# Recognizing Strand Edges: A Minibinder for a Gamma-Butyrobetaine Hydroxylase-like Domain

An exposed β-strand offers hydrogen bonds to any partner that can align with it, but that partner must also accommodate the surrounding side chains. On the gamma-butyrobetaine hydroxylase-like N-terminal domain-containing protein, the binding site combined open strand edges, a nonpolar patch between them, and charged residues along the rim. A 64-residue minibinder had to meet all of these with one surface. All structures and binding outcomes described here were computed, and none was measured by experiment.

Target sequence: MPIPAPDRTRPLRFDYDEPQRALLVEWADGTVHRIPFPVLRRACPCAVCAGEMGSPGRFAAGPELGAGEDDLADIGLVGAYGLNAVWGDGHSTGIYTFERLRELGERAGVA

Starting binder sequence: NPYLPYNVFTFFDPEKGITYILYVYEDEDGRDYYLLERYDSEGRLRMIAEFDENGIVLQYIEIR

The two are predicted to dock like this:
Amino acid sequence: MPIPAPDRTRPLRFDYDEPQRALLVEWADGTVHRIPFPVLRRACPCAVCAGEMGSPGRFAAGPELGAGEDDLADIGLVGAYGLNAVWGDGHSTGIYTFERLRELGERAGVA
Amino acid sequence: NPYLPYNVFTFFDPEKGITYILYVYEDEDGRDYYLLERYDSEGRLRMIAEFDENGIVLQYIEIR
């Protein structure tokens, strides 16, 4: 049997709403985070967005986001460990671990 | 998951296009535990639930 994740990194529910432009995450420890779509996009962990092997990622210089890059079109669970995001520009290769989403919500979430 | 399930059941609701997959595992104590997955009509994973042999929910995640 898998060891249960700690409550602080064990999500209960994901939701979003285009008018509010934020990902809602409810955690088992009672915390609720709202992570703005631009924040989520800039934190995409894929190699192109985050960089690899000393190469800077797509967002290292902080460019403005283009058309559709921060429009969240869909989300889906990846196993019991992560969330995939599909963006309006067609980018869909990022898988955010629940630990990463917790860190992002703590650092950059809004009330 | 480091374990492999010893049984898998699939249930399909054709009216809503929903697929349920139930995985049955045996833990280190020889007791059953379960993982239930729900996929929407487009094949996207929308909910997981883990529960023990007594039906106690150990984990539950949903996308609304």

In the starting model, the binder's fifth strand and terminal residue ran alongside the target, with backbone hydrogen bonds from binder Glu62 to target Leu12 and Phe14, and from binder Arg64 to Phe14. Binder Ile61 and Ile63 covered the patch around target Phe14 and Leu77. Nearby, the backbone of binder Leu45 paired with that of target Leu77, while binder Arg44 and Arg46 formed salt bridges with target Asp74.

Each candidate was built from the best design so far, the incumbent, and compared with it. All edits refer to binder positions.

## 1. Glu28Ser/Ile63Leu

Predicted affinity fell with Glu28Ser/Ile63Leu. Loop position 28 only grazed target Met1 with either side chain. On the fifth strand, Leu63 kept the isoleucine's contacts with target Phe14, Ile75, Gly76 and Leu77 and added Leu83, while neighboring binder Glu62 lost its contact with target Arg13. Leucine branches farther from the backbone than isoleucine and may have sat less comfortably in the strand, although this pair of edits could not establish the cause. The starting design remained the incumbent.

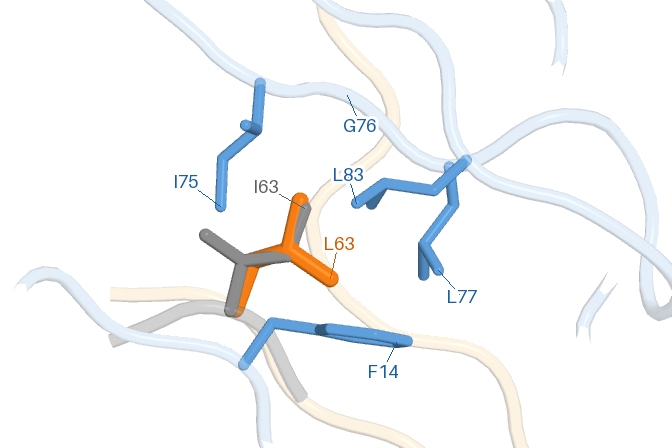
Ile63Leu is shown with the old side chain in gray, the new one in orange, and target Phe14, Ile75, Gly76, Leu77 and Leu83 in blue. Dashes in these pictures mark polar contacts in a single prediction; the discussion ignores those that don't recur across predictions.

## 2. Arg44Lys/Glu62Asp

The calculation disfavored Arg44Lys/Glu62Asp. Lys44, in a binder loop, preserved the salt bridge to target Asp74 but no longer rested against that residue as arginine had. Asp62 maintained the strand pairing but lost contact with target Arg13. A new salt bridge between binder Arg64 and target Glu18 did not compensate. Both edits conserved charge, which suggested that side-chain reach or shape mattered at one or both positions.

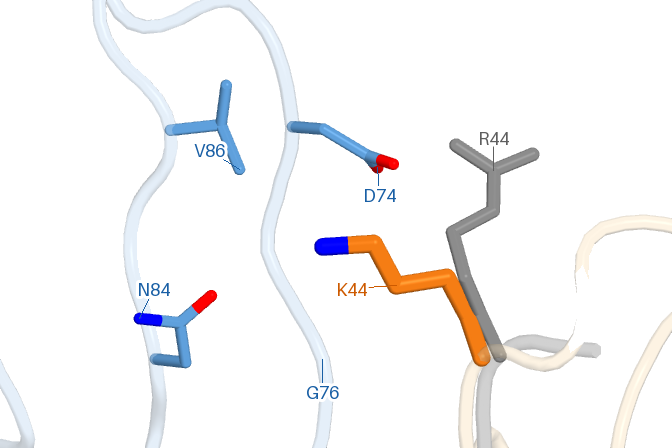
Arg44Lys is shown beside target Asp74, Gly76, Asn84 and Val86.

## 3. Leu45Tyr/Ile63Ala

Leu45Tyr/Ile63Ala was predicted to be severely damaging. The candidate could not be placed reliably on the target, so its contacts were unknown. In the incumbent, loop residue Leu45 lay against target Leu77, and Ile63 spanned target Phe14 and Ile75 through Leu77. Alanine would remove much of that nonpolar cover, while tyrosine would introduce a bulky ring beside a backbone hydrogen bond. Either could have contributed.

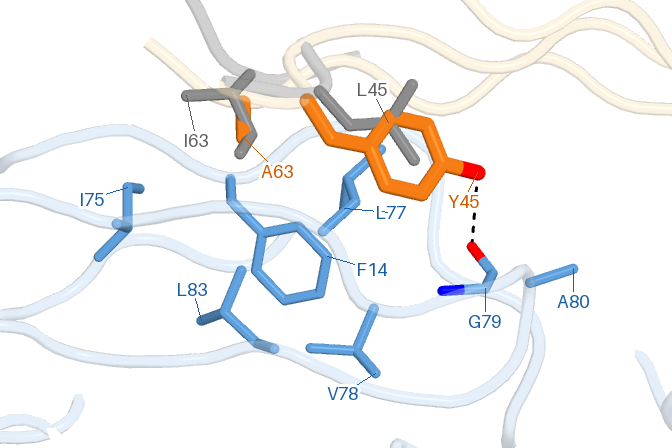
Leu45Tyr and Ile63Ala appear with target residues including Phe14, Ile75, Leu77 and Leu83.

## 4. Arg44Asn/Leu45Phe

With Arg44Asn/Leu45Phe, predicted affinity fell steeply, and again no dependable binding geometry emerged. Asparagine, short and neutral, could not reproduce the salt bridge from Arg44 to target Asp74. Phenylalanine kept position 45 nonpolar but replaced the branched group next to target Leu77 with a flat ring. Both aromatic replacements of Leu45 had thus accompanied large losses, though neither was tested alone.

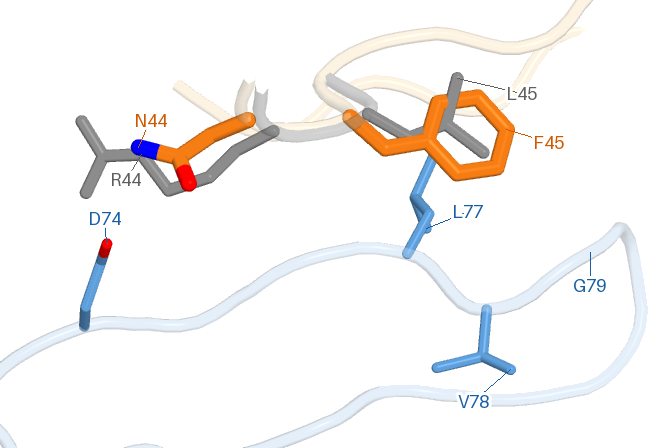
Arg44Asn and Leu45Phe are drawn with target Asp74, Leu77, Val78 and Gly79.

## 5. Arg64Leu

The single edit Arg64Leu was predicted to boost binding. The binder's terminal residue retained its backbone hydrogen bond to target Phe14 and its contact with Asp15, and it now also lay against target Arg13. The original arginine had made no salt bridge with Asp15, so little charge pairing was sacrificed. Leucine plausibly suited the hydrocarbon stem of Arg13 while removing a positive charge from its vicinity. This candidate became the incumbent.

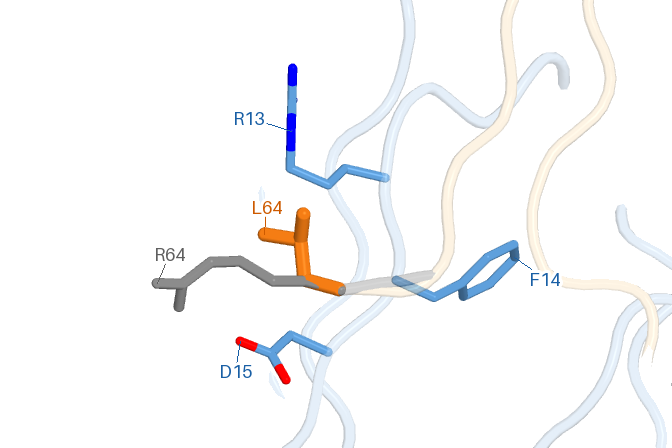
Arg64Leu is shown alongside target Arg13, Phe14 and Asp15.

## 6. Arg46Lys/Ile61Val

Predicted affinity rose with Arg46Lys/Ile61Val. On the fourth strand, Lys46 reproduced the arginine's salt bridge to target Asp74 and its hydrogen bond to the backbone of target Ile75. The smaller Val61 stayed against target Pro11, Phe14 and Leu77, giving up Phe98 and gaining Leu12. Elsewhere, binder Ile63 reached target Leu83, and binder Asp40 came near the like charge of Asp74. The interface may have settled a little differently, but the gain could not be assigned to either edit. Both were carried forward.

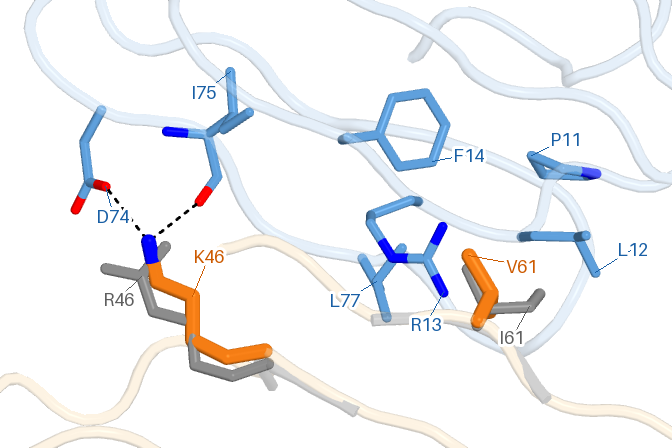
Arg46Lys and Ile61Val appear with target residues including Pro11, Leu12, Phe14, Asp74, Ile75 and Leu77.

## 7. Glu28Ile/Glu42Asp

Glu28Ile/Glu42Asp was predicted to be tolerated, with no clear gain. Ile28 brushed target Met1, whereas the glutamate had made no persistent contact in the incumbent. In another loop, Glu42 had been close to the negative charge of target Asp74, and the shorter Asp42 had no lasting contact with the target. Any relief of repulsion was apparently small or offset, and the incumbent was retained.

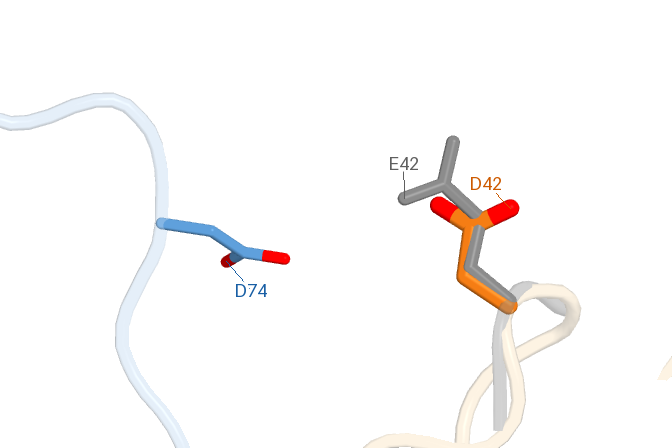
Glu42Asp is shown with target Asp74.

## 8. Arg44Lys/Glu62Ile

Arg44Lys/Glu62Ile was predicted to diminish binding greatly, and the complex was too uncertain for contacts to be assigned. In the incumbent, Glu62 formed a salt bridge with target Arg13 in addition to its backbone pairing, and isoleucine could not supply that charge. Lysine may also have loosened the contact with target Asp74. The loss exceeded that of candidate 2, which shared Lys44 but kept an acid at position 62. This hinted that the acid was useful, although the incumbents differed.

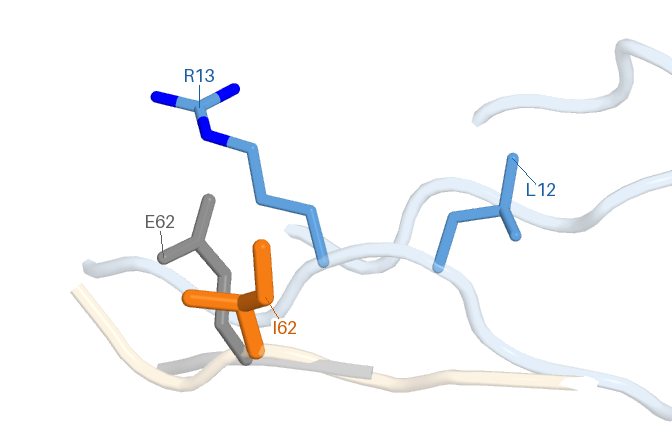
Glu62Ile is drawn next to target Leu12 and Arg13.

## 9. Tyr60His

Tyr60His left predicted affinity essentially unchanged. Although position 60 belonged to the binder's pairing strand, both tyrosine and histidine made only glancing contact with target Pro11 and Leu12. The identity of the ring seemed to matter little, and the edit was not kept.

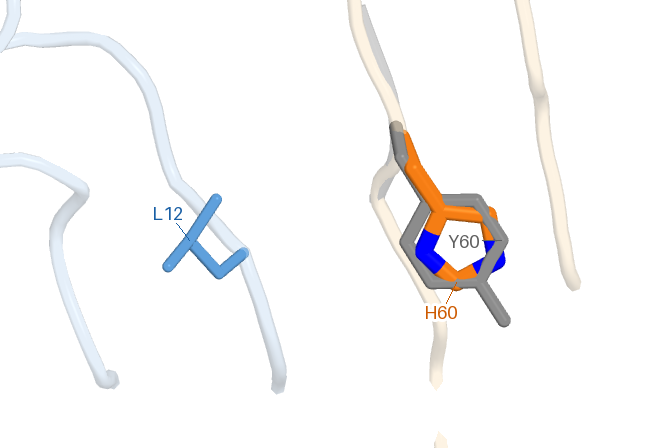
Tyr60His is shown near target Leu12.

## 10. Arg44Lys/Lys46Phe

Arg44Lys/Lys46Phe was disfavored by the calculation. Lys44 kept both the packing and the salt bridge with target Asp74 and also touched Gly76. Phe46, however, lost the lysine's salt bridge to Asp74 and its hydrogen bond to the target Ile75 backbone, and merely skimmed target Leu77. Those missing polar interactions offered the likelier explanation, since a phenyl ring can replace neither, but a cost from Lys44 could not be excluded.

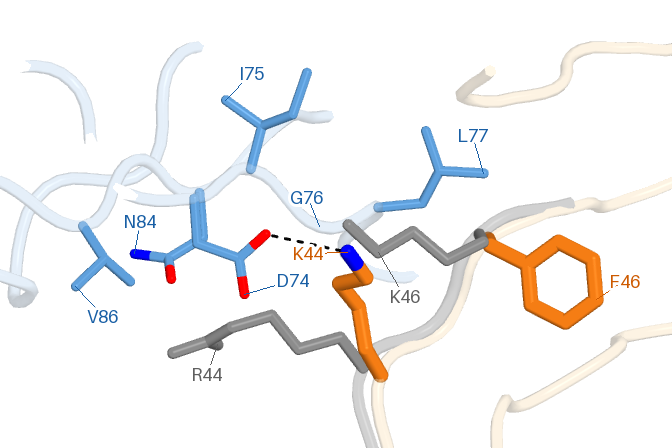
Arg44Lys and Lys46Phe appear with target residues including Asp74, Ile75, Gly76 and Leu77.

## 11. Glu42Lys/Val61Ile

Glu42Lys/Val61Ile was predicted to be advantageous. The edit at position 42 removed a negative charge from near target Asp74. Lys42 scarcely touched that residue, so any benefit probably came from a more suitable local charge, without a direct salt bridge. Restoring Ile61 recovered the contact with target Phe98 and relinquished that with Leu12. Reduced repulsion and fuller nonpolar packing were both credible causes, and both edits entered the new incumbent.

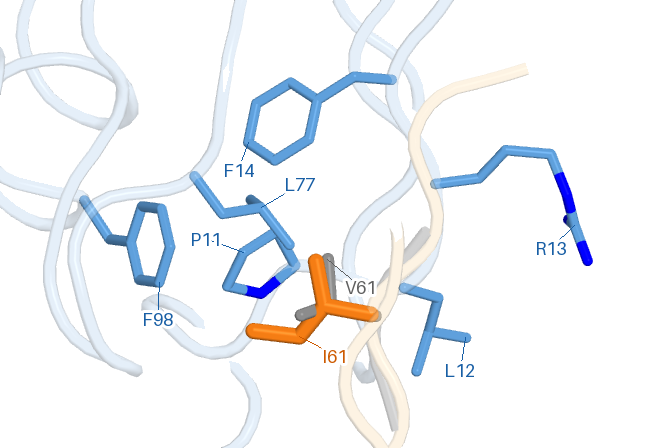
Val61Ile is shown among target Pro11, Leu12, Arg13, Phe14, Leu77 and Phe98.

## 12. Lys46Arg/Ile63Val

Lys46Arg/Ile63Val lowered predicted affinity. Arg46 made the same interactions with target Asp74 and Ile75 as lysine had. Val63, one carbon smaller than isoleucine, held on to target Phe14, Ile75 and Leu77 but lost Gly76 and Leu83. Binder Asp40 was no longer close to Asp74, yet this did not rescue the candidate. Incomplete filling at position 63 was a reasonable inference, although the arginine may have shared the responsibility.

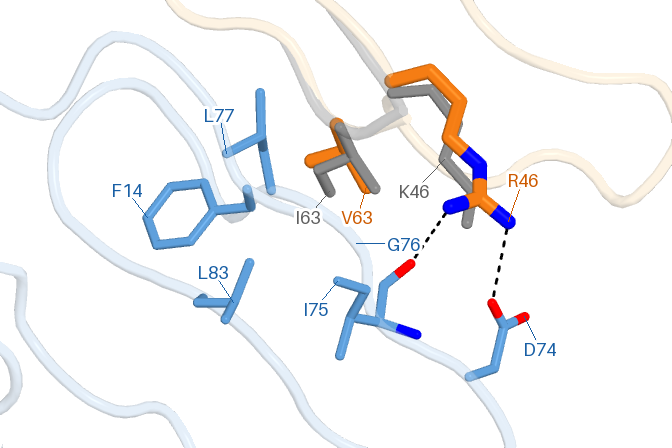
Lys46Arg and Ile63Val are drawn with target Phe14, Asp74, Ile75, Gly76, Leu77 and Leu83.

## 13. Leu64Asp

Predicted affinity fell sharply with Leu64Asp alone. No trustworthy arrangement of the complex was obtained, so the explanation rested on the incumbent, where leucine lay against target Arg13 and Asp15. Aspartate would remove that nonpolar surface and bring a carboxylate near Asp15. The possibility of pairing with Arg13 was evidently insufficient to offset the cost.

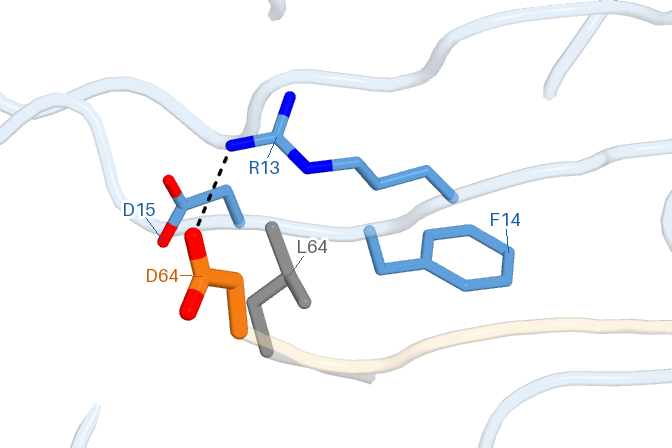
Leu64Asp is shown with target Arg13, Phe14 and Asp15.

## 14. Ile63Leu

On its own, Ile63Leu was predicted to diminish binding. Both isomers touched target Phe14, Ile75, Gly76, Leu77 and Leu83, so the contacts did not explain the difference. Isoleucine's β-branched shape generally favors strand conformations and may also have fitted this surface more closely. Together with the valine of candidate 12, the result suggested that position 63 benefited from both branching and sufficient size.

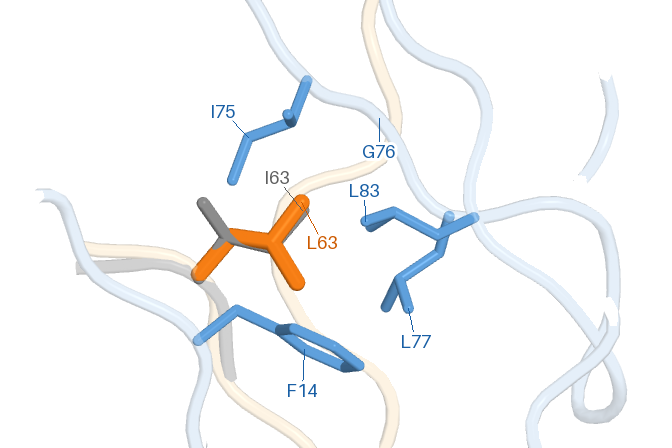
Ile63Leu appears against target Phe14, Ile75, Gly76, Leu77 and Leu83.

## 15. Asp52Thr

The calculation was indifferent to Asp52Thr. This fourth-strand position had only marginal contact with target Met1 before and after the edit. With no charged partner at the interface, the aspartate apparently had little to lose, and threonine added no interaction. The incumbent stood.

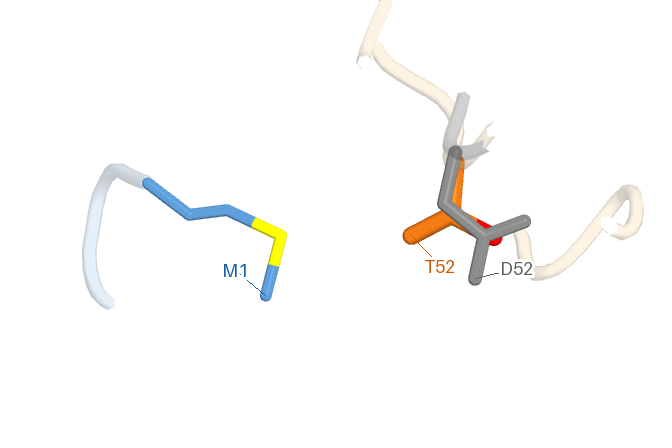
Asp52Thr is shown near target Met1.

## 16. Thr10Ile/Leu22Phe

Thr10Ile/Leu22Phe was predicted to be neutral. These positions, on the binder's first and second strands, made no sustained contact with the target in either form. Adding nonpolar bulk away from the interface brought no evident benefit, and neither edit was carried forward.

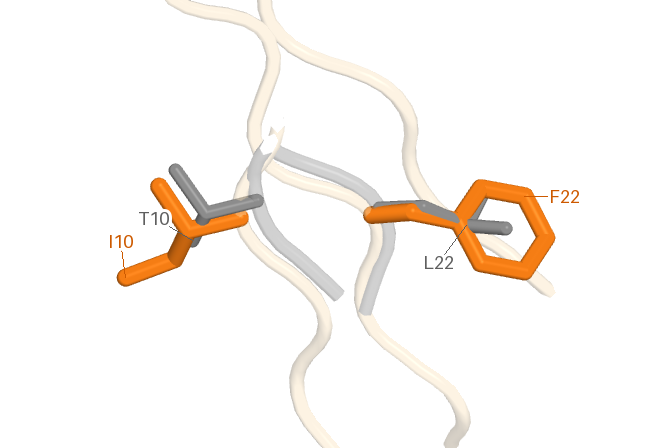
Thr10Ile and Leu22Phe are shown with no target residue close enough to be drawn.

## 17. Ile61Met/Leu64Glu

The calculation strongly disfavored Ile61Met/Leu64Glu. The flexible Met61 retained target Pro11, Leu77 and Phe98 and gained Leu12 and Ala80, but it lost Phe14. Glu64 preserved the leucine's contacts and backbone hydrogen bond while placing its negative charge close to target Asp15. Repulsion there would agree with the result for Leu64Asp, although the altered packing at position 61 may have added to the loss.

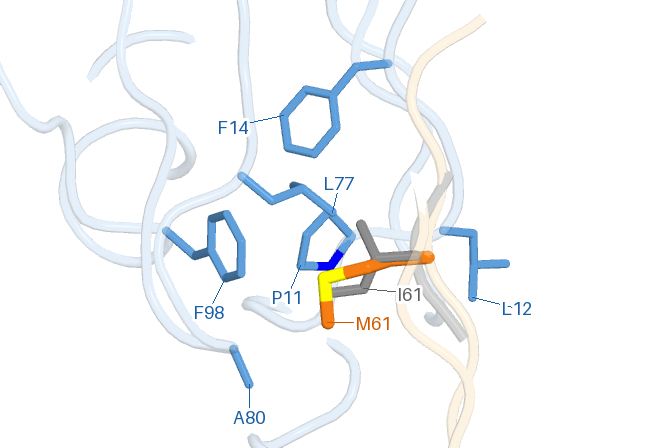
Ile61Met is drawn among target Pro11, Leu12, Phe14, Leu77, Ala80 and Phe98.

## 18. Lys46Val/Ile61Gln

Lys46Val/Ile61Gln was predicted to be highly damaging, and the binder's placement could not be resolved with confidence. Valine could offer neither the lysine's salt bridge to target Asp74 nor its hydrogen bond to the Ile75 backbone. Glutamine would put a polar amide where isoleucine had met target Pro11, Phe14, Leu77 and Phe98. Each edit appeared mismatched to its surroundings, and their effects could not be separated.

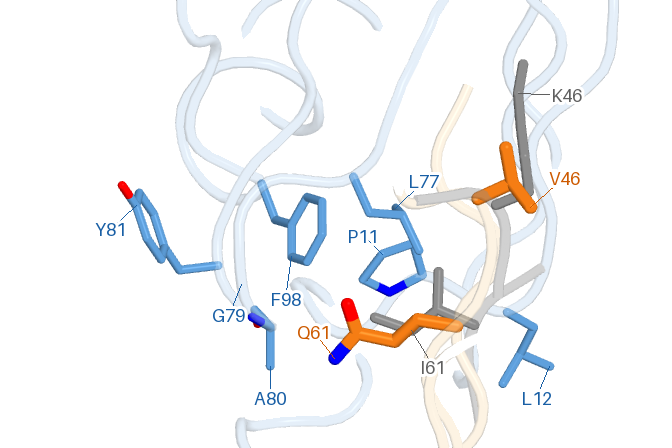
Lys46Val and Ile61Gln are shown with the variant laid onto the earlier design's pose, near target residues including Pro11, Leu12, Leu77 and Phe98.

## The resulting design and the demands of the site

Candidate 11 was the best design overall, with predicted binding far better than that of the start. It differed from the starting sequence by Glu42Lys/Arg46Lys/Arg64Leu, position 61 having returned to isoleucine, and its interface was modelled with confidence.

Final binder sequence: NPYLPYNVFTFFDPEKGITYILYVYEDEDGRDYYLLERYDSKGRLKMIAEFDENGIVLQYIEIL

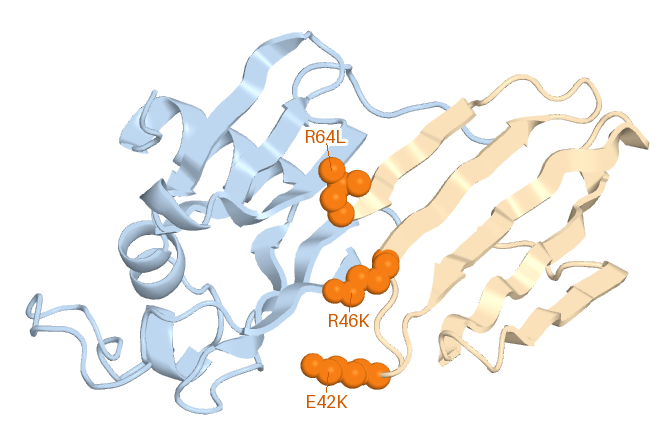
The whole final complex is shown with the target in pale blue, the binder in pale orange, and the side chains that differ from the start as orange spheres.

The predictions favored a binder that paired its backbone with target Leu12, Phe14 and Leu77 and covered the intervening patch with branched nonpolar side chains. Isoleucine was preferred to leucine at binder position 63, and candidates with smaller residues there lost ground. Position 61 accepted isoleucine or valine, whereas methionine and glutamine appeared only in strongly disfavored pairs. At position 64, leucine was preferred to arginine, and acidic side chains near target Asp15 were best avoided.

Around target Asp74, the predictions favored positive binder residues: arginine at 44, lysine or arginine at 46 to reach the target Ile75 backbone as well, and possibly lysine at 42. They also supported keeping binder Leu45 over an aromatic residue, and Glu62 over a shorter or nonpolar one, although all of these preferences came from paired edits. Changes at the peripheral binder positions 10, 22, 52 and 60 made little difference. In the calculations, the site was best served by an intact pairing strand, closely fitted aliphatic side chains over target Phe14 and Leu77, and positive charge facing target Asp74.